# Side-chain swaps in a minibinder against NADH-quinone oxidoreductase subunit C

The target was bacterial NADH-quinone oxidoreductase subunit C.

Target sequence: MTRNDLVVDKLRAALGAAVEEISDFRDERTIFVPKNKLIETCRLLRDDPALRYNFLSDIVADDYLPDFPRFVVSYHLLSMPNKHRLRLRVWVDDPDDGPPTLADVWPIATWLEMEVYDLMGVRFAGNGSLRRLFLPEDWQGHPLRKDYPLGYEEVQFSFNWQEIDAKKPYAKQ

Starting binder sequence: MTREERIKEAKELAEEMEKEFLKIVEEHGYDATYEALKKYINKFLELTEKFPDDRRDIFDIFRESVDKFYKELKQ

The predicted pose of the binder on its target:
């Protein structure tokens, strides 16, 4: 039994039909879970003795405008004891009603969620530290969104943040 | 204060964090670093408030230190 098969078996045993689409890309398994099952799923992945995903290495949001749901939040997990990686994905339709914070599961989530909020505008419920990490506090909008206002060509330039820093400081992603 | 001095302060904080994590891991394992990680997240946030023009560099220093310490690199 592969580790990818073990993870799915454990999640299905605990969550049943709540385990959504499963896909693989370049040997990394991706599991979609409902937003309202995210914390329960993550605690199982962290705490189950056979799983032990004890490190959250990254949180990334993708904007699929004009698709519905529009946003996906991806969580990149590592089990250091088992040397195994896993990706969780959560669909987000309303970025103001985003996934619950994972700060109580993996403390690094506090910081990673700020980055996603800053650049993509996904609000993580319960993260009291959400703030602009790279961009100034008075910056309007979220520059990695496909519909970023104030010059659509500037959103196409979102990978070059130094021009914005000259007028409205921000950090490159 | 020069940018070099501000960046040095962030690097010193990262070194302090790494030393504390090493001790914790040797004595108790990786899972025992969670409370210390919360402490250093707050310290790095305070540093980004102190040096707002260097927030990206401070973030990068923190992230590099965390990734190095946990011996994991993103794919």
């Amino acid at each position: 039994m592969t580790r990818n098969d073990l993870v799915v078996d454990k999640l299905r045993a605990a969550l049943g039909a709540a385990v959504e689409e499963i896909s693989d890309f370049r040997d990394e398994r991706t599991i979609f879970v409902p937003k309202n099952k995210l914390i329960e799923t993550c605690r199982l992945l962290r705490d189950d003795p056979a799983l032990r995903y004890n490190f959250l290495s990254d949180i990334v949001a993708d904007d699929y405008l004009p698709d519905f749901p529009r946003f996906v939040v991806s969580y990149h997990l590592l089990s250091m004891p088992n040397k195994h990686r896993l990706r969780l994905r959560v669909w987000v339709d309303d970025p103001d009603d985003g996934p619950p914070t994972l700060a109580d599961v993996w403390p690094i989530a506090t910081w990673l969620e700020m980055e996603v909020y800053d650049l993509m505008g996904v609000r993580f419920a319960g993260n009291g530290s959400l703030r602009r990490l790279f961009l100034p506090e008075d910056w309007q909008g979220h520059p990695l969104r496909k519909d970023y206002p104030l010059g659509y060509e500037e959103v196409q330039f979102s990978f070059n943040w130094q021009e914005i820093d000259a007028k409205k400081p921000y950090a490159k992603q | 204060m020069t940018r070099e001095e501000r960046i040095k302060e962030a690097k010193e904080l990262a070194e302090e964090m790494e030393k504390e994590f090493l001790k914790i891991v040797e004595e108790h394992g990786y899972d025992a670093t969670y409370e210390a990680l919360k402490k250093y997240i707050n310290k790095f946030l305070e540093l980004t408030e102190k040096f707002p023009d260097d927030r990206r560099d401070i973030f990068d220093i923190f992230r590099e230190s965390v990734d190095k310490f946990y011996k994991e690199l993103k794919q």

All structures and outcomes below were computed rather than measured, and may not reflect real binding.

## Design 1: Y34→F

The Y34→F variant showed essentially unchanged predicted binding. In binder helix 2, Y34 had rested against target R46 and P107 and hydrogen-bonded to the backbone of target N54. Phenylalanine, lacking the hydroxyl, only packed against N54, suggesting that the bond was dispensable. The starting binder remained the template, the best design so far.

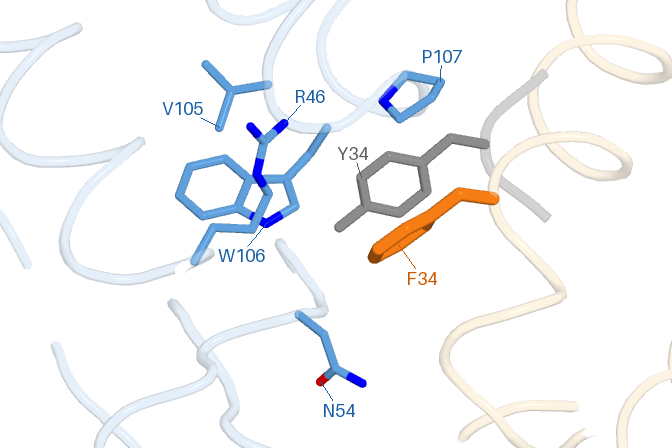
Y34→F, with the old side chain in gray, the new one in orange, and target residues including R46, N54 and P107 in blue. Here and below, any dashes link polar atoms that lie close in one sampled model; some don't hold up in repeat predictions, and the text doesn't count them.

## Design 2: K38→Q

The K38→Q variant looked, as modelled, like neither a better nor a worse binder than the template. The helix 2 lysine had leaned on target P107, which glutamine only grazed in a shifted pose. That contact apparently mattered little, and K38 was retained.

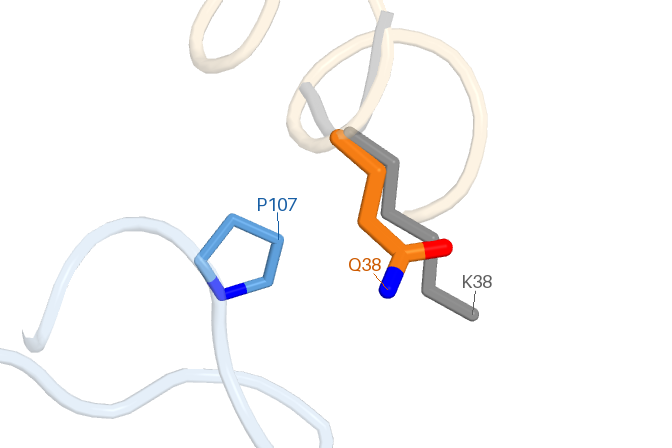
K38→Q beside target P107, with the old binder superimposed on the new pose.

## Design 3: F62→L and R63→Q

F62→L with R63→Q did not appreciably move predicted binding, although the result was uncertain. In binder helix 3, F62 had packed against target I108 and W111, while R63 formed salt bridges with target D58 and E115. The variant could not be placed reliably on the target, so the fate of these contacts was unknown. Neither swap was kept.

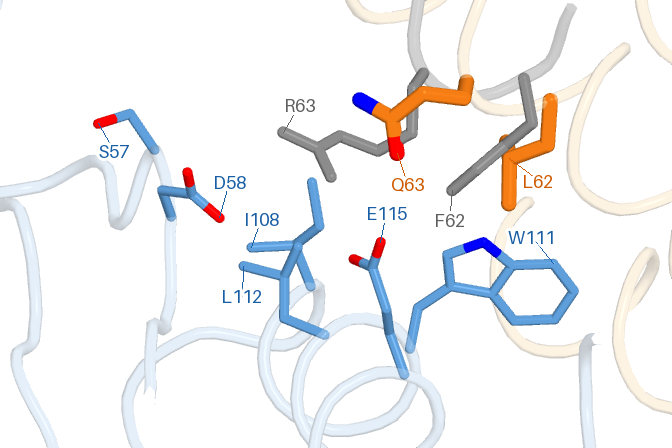
F62→L and R63→Q with target D58, I108, W111 and E115.

## Design 4: F59→Y

F59→Y was evaluated for its effect on binding, and the prediction was favorable. Tyrosine preserved the helix 3 ring's packing against target W111, E115, L133 and F134, and added a hydrogen bond to E115. Giving that carboxylate a polar partner probably explained the gain. This variant became the template.

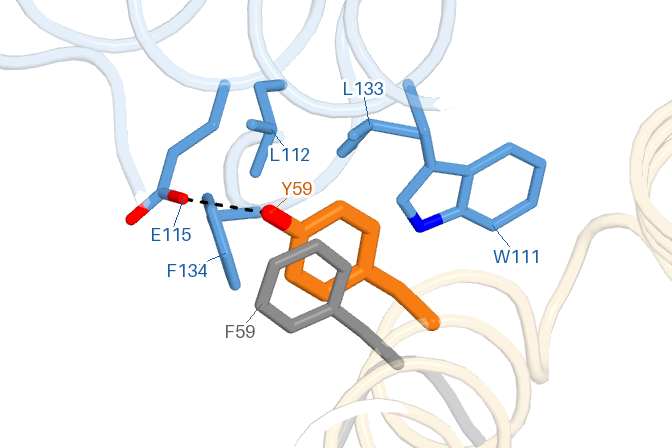
F59→Y among target W111, E115, L133 and F134.

## Design 5: F62→M and L73→I

When F62→M and L73→I were introduced into the template, predicted binding declined. Binder M62 still reached target I108 and W111, but I73 scarcely met target M80, against which leucine had packed. Losing either the aromatic ring or leucine's fit could have been responsible. Both swaps were dropped.

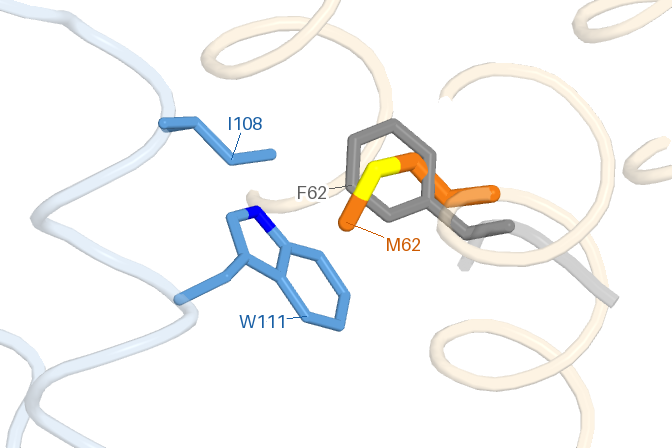
F62→M beside target I108 and W111.

## Design 6: Y59→R

The Y59→R variant showed greatly improved predicted binding. Arginine gave up target L133 but still lay against W111, E115 and F134, and a salt bridge to E115 replaced the hydrogen bond. A long side chain ending in a positive charge seemed well suited to an acid flanked by aromatic rings. R59 entered the template.

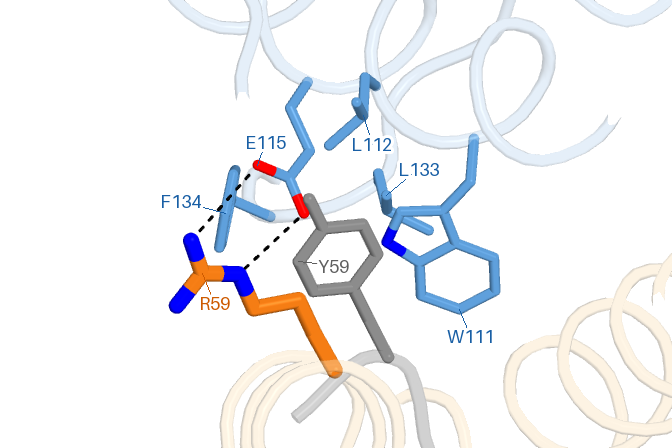
Y59→R among target W111, E115, L133 and F134.

## Design 7: K71→Y

The K71→Y variant looked about equal to the template in predicted binding. In helix 3, lysine had packed against target F55, whereas tyrosine merely brushed target R85. The ring found no substantial contact, and the swap was not kept.

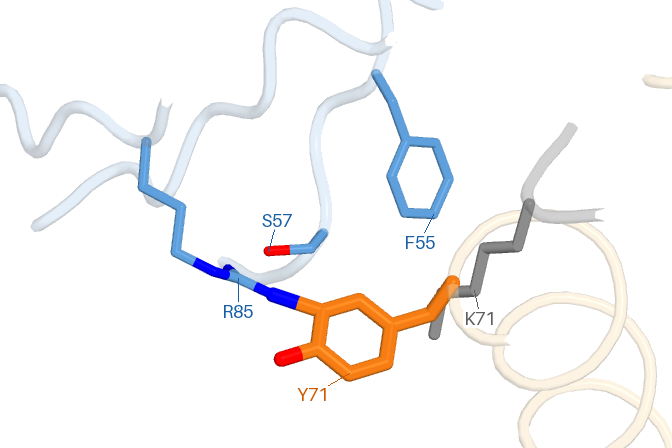
K71→Y near target F55, S57 and R85.

## Design 8: R59→Q and R63→E

R59→Q with R63→E merited a look because it impaired modelled binding. Binder Q59 still packed against target W111 and F134, but the arginines' salt bridges to target D58 and E115 were gone. Binder E63 hydrogen-bonded to W111 while bringing its negative charge close to E115. Lost attraction and added repulsion were both plausible causes, and the template kept its arginines.

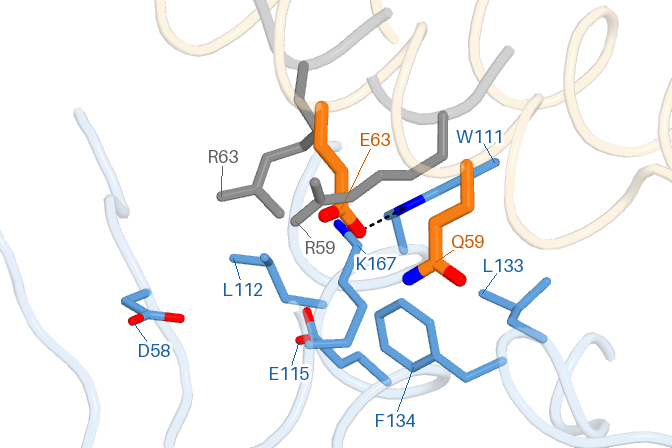
R59→Q and R63→E with target D58, W111, E115 and F134.

## Design 9: L37→M and K74→E

L37→M and K74→E were evaluated together, and the computed effect on binding was favorable. Binder M37 packed against target P107 and I108, as leucine had. Near the end of helix 3, K74 had rested on target M80, close to the like charge of target R85. Glutamate instead formed a salt bridge with R85, touched target L78 and made a backbone hydrogen bond to target K83. The charge reversal offered a plausible explanation, though it was not tested alone. Both swaps were carried forward.

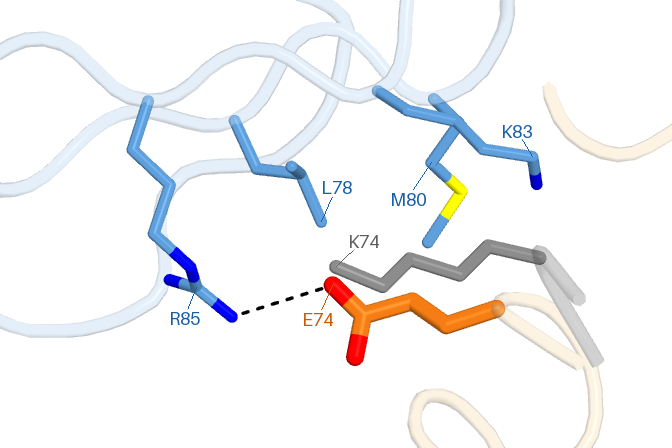
K74→E among target L78, M80, K83 and R85.

## Design 10: R55→W

When R55→W was introduced into the template, expected binding fell. The helix 3 arginine had engaged a target loop, packing against L133, hydrogen-bonding to the L135 backbone and pairing with E137. Tryptophan lay against L133, F134 and L135 without either polar interaction, and the added packing apparently did not compensate. R55 was retained.

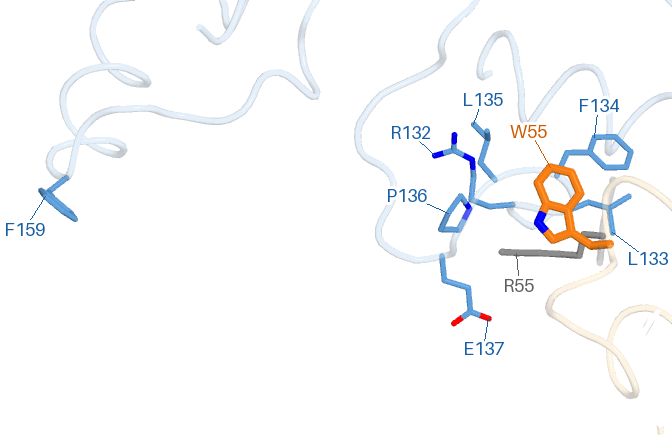
R55→W beside target L133, F134, L135 and E137.

## Design 11: Y34→D, T48→I and F69→V

The variant carrying Y34→D, T48→I and F69→V showed improved predicted binding. Binder D34 kept contact with target P107 and exchanged tyrosine's hydrogen bond to target N54 for a salt bridge with target R46. In helix 2, I48 lost threonine's hydrogen bond to target R131 and only skimmed target W111 and L133. Binder position 69 had no persistent target contact before or after. The new salt bridge may have helped, even as binder R55 lost its own to target E137, but no swap was isolated. All three entered the template.

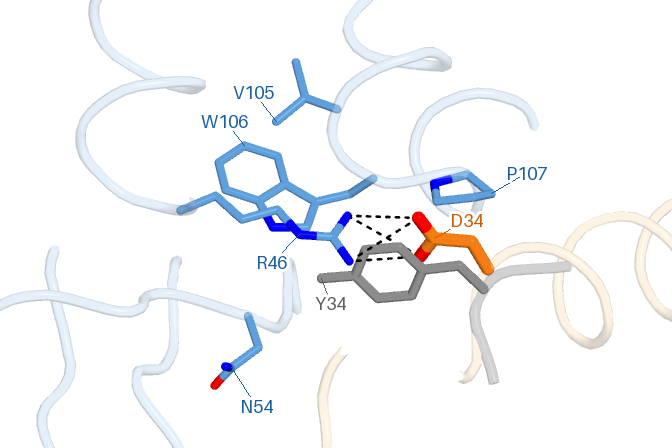
Y34→D near target R46, N54 and P107.

## Design 12: R55→K

The R55→K variant looked neither stronger nor weaker than the template in predicted binding. Arginine had packed along target L133, F134 and L135. Lysine kept L133, hydrogen-bonded to the backbone of target R132 and L135, and paired with target E137. The contacts did not explain why these bonds brought no gain. The template was unchanged.

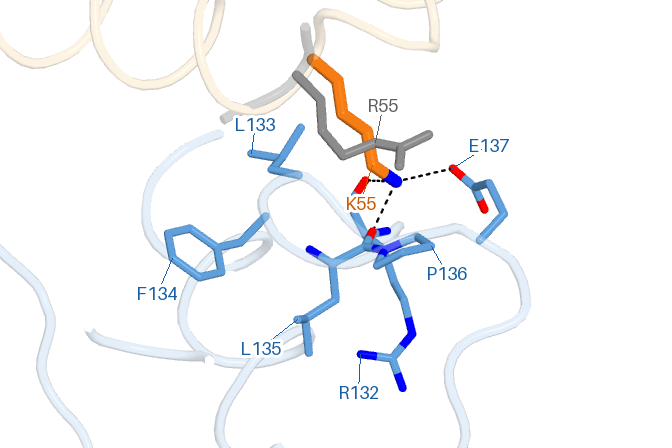
R55→K beside target R132, L133, L135 and E137.

## Design 13: K38→V

K38→V was of interest because it did not move computed binding. Valine packed against target P107 as lysine had, again suggesting that this binder position needed neither charge nor length. K38 stayed in the template.

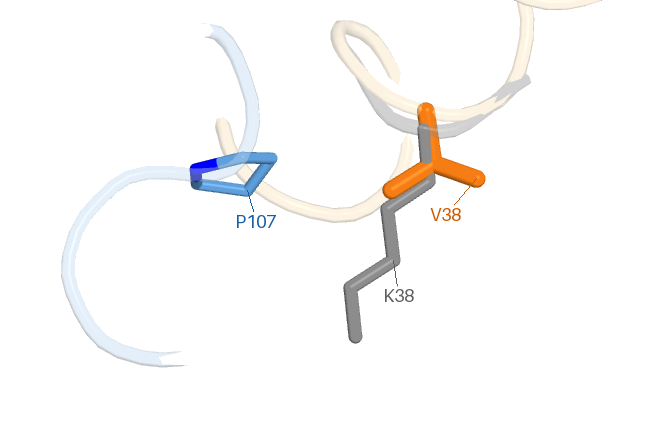
K38→V beside target P107.

## Design 14: D34→H, R55→W and R59→K

D34→H, R55→W and R59→K were evaluated together, and the binding prediction was strongly unfavorable. Binder H34 lost the salt bridge to target R46, and W55 retained only F134 of its target loop contacts. Binder K59 packed against target W111 and F134 but did not pair with E115, hinting that positive charge alone could not replace arginine's reach and geometry. The decline could not be assigned to one swap, and none was kept.

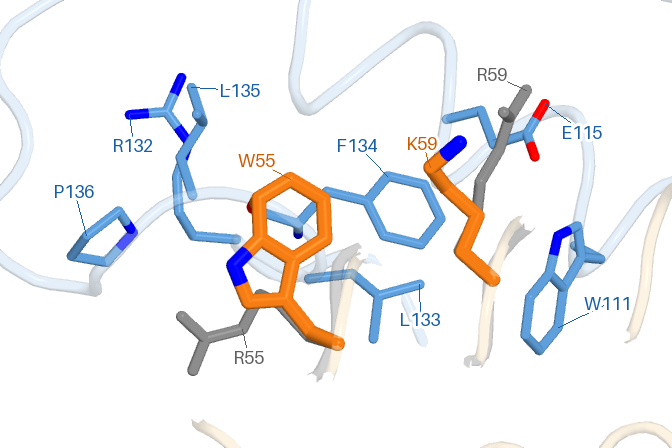
R55→W and R59→K with target W111, E115, L133 and F134.

## Design 15: D34→W, F44→V and R59→F

When D34→W, F44→V and R59→F were introduced, predicted binding declined sharply. The new binder rings found packing, W34 against target R46, N54 and P107, and F59 against target W111, L133 and F134. However, both positions lost their salt bridges, and the small V44 in helix 2 lost phenylalanine's contact with W111. These losses together probably outweighed the new packing. The template was retained.

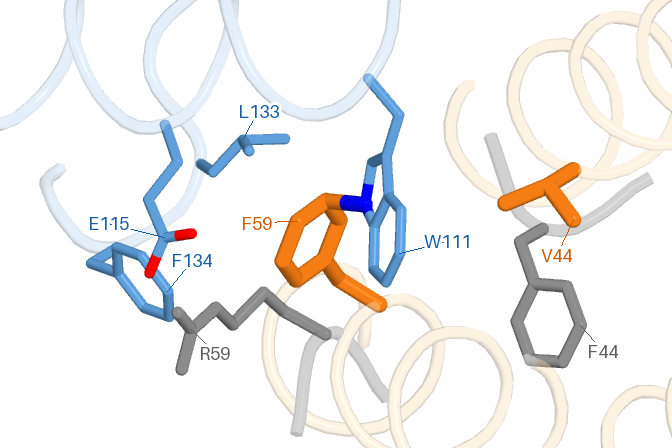
R59→F and F44→V with target W111, E115, L133 and F134.

## Design 16: L45→P

L45→P deserved attention because it impaired predicted binding. Leucine had packed against target W111, M114 and R131, whereas proline met W111 and L133. Farther away, binder D34 lost its salt bridge to target R46, and binder Y30 lost target N54 and F55. Proline cannot donate a backbone hydrogen bond and may have distorted helix 2. The swap was dropped.

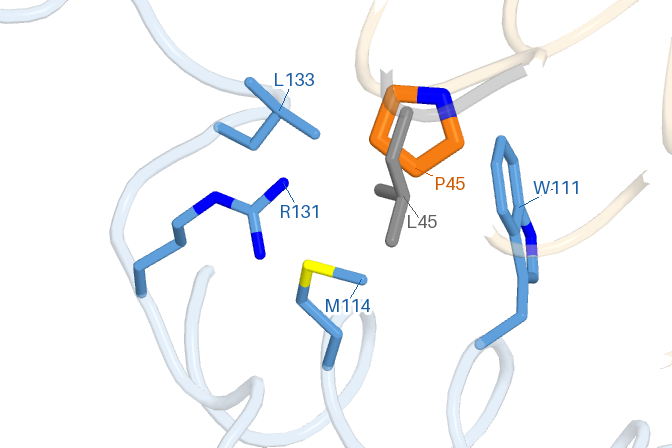
L45→P among target W111, M114, R131 and L133.

## Design 17: D34→M, M37→R and I48→F

The variant carrying D34→M, M37→R and I48→F showed greatly reduced predicted binding. Binder M34 could not form the salt bridge with target R46, and R37 lost methionine's contact with the nonpolar target I108. Binder F48 gained packing against target W111, M114 and L133, but apparently too little to compensate. The pose also shifted, further obscuring each swap's share. None was kept.

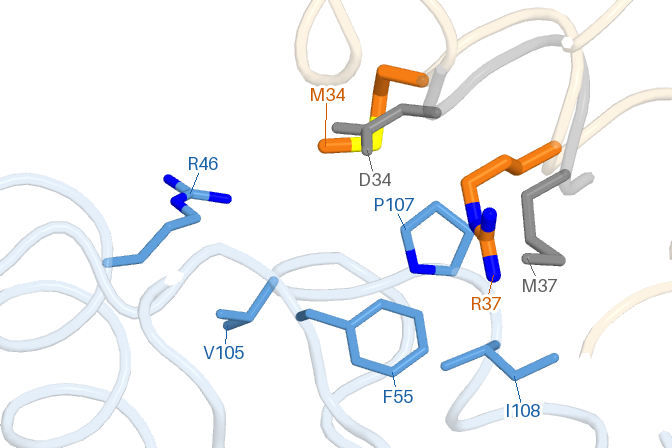
D34→M and M37→R near target R46, P107 and I108.

## The final binder and what the target favored

Design 11 was the best overall, combining Y34→D, L37→M, T48→I, F59→R, F69→V and K74→E. It was predicted to bind far better than the starting binder, with a confidently modelled interface.

Final binder sequence: MTREERIKEAKELAEEMEKEFLKIVEEHGYDATDEAMKKYINKFLELIEKFPDDRRDIRDIFRESVDKVYKELEQ

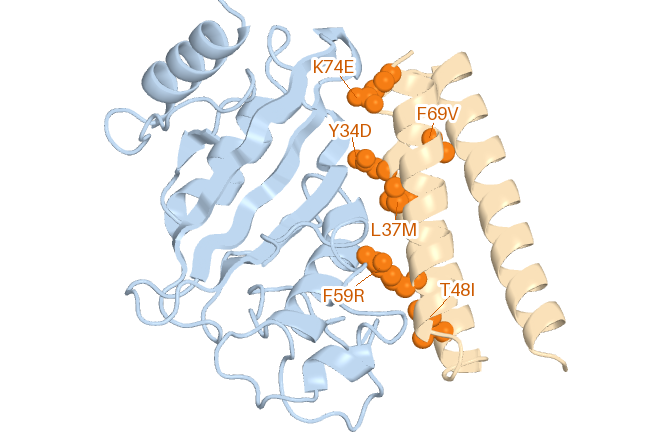
The final complex, with the target in pale blue, the binder in pale orange and side chains that differ from the start as orange spheres.

The predictions favored nonpolar packing bordered by complementary charges. Binder M37, I41, F44, L45, F62 and V66 covered the target's helical patch of P107, I108, W111 and M114, while binder Y30, Y70 and L73 gathered around target F55 and M80.

The clearest preference was for arginine at binder position 59, paired with target E115, alongside binder R63 bridging D58 and E115. Favored designs also placed acids at binder positions 34 and 74, opposite target R46 and R85, although both arrived with other swaps. Binder position 55 accepted arginine or lysine, and positions 38 and 71 tolerated the swaps tried.

The predictions disfavored proline at binder position 45, tryptophan at 55, and combinations that removed the salt bridges at 34 or 59 or set an acid beside target E115. Extra aromatic packing did not make up for those lost charge pairs.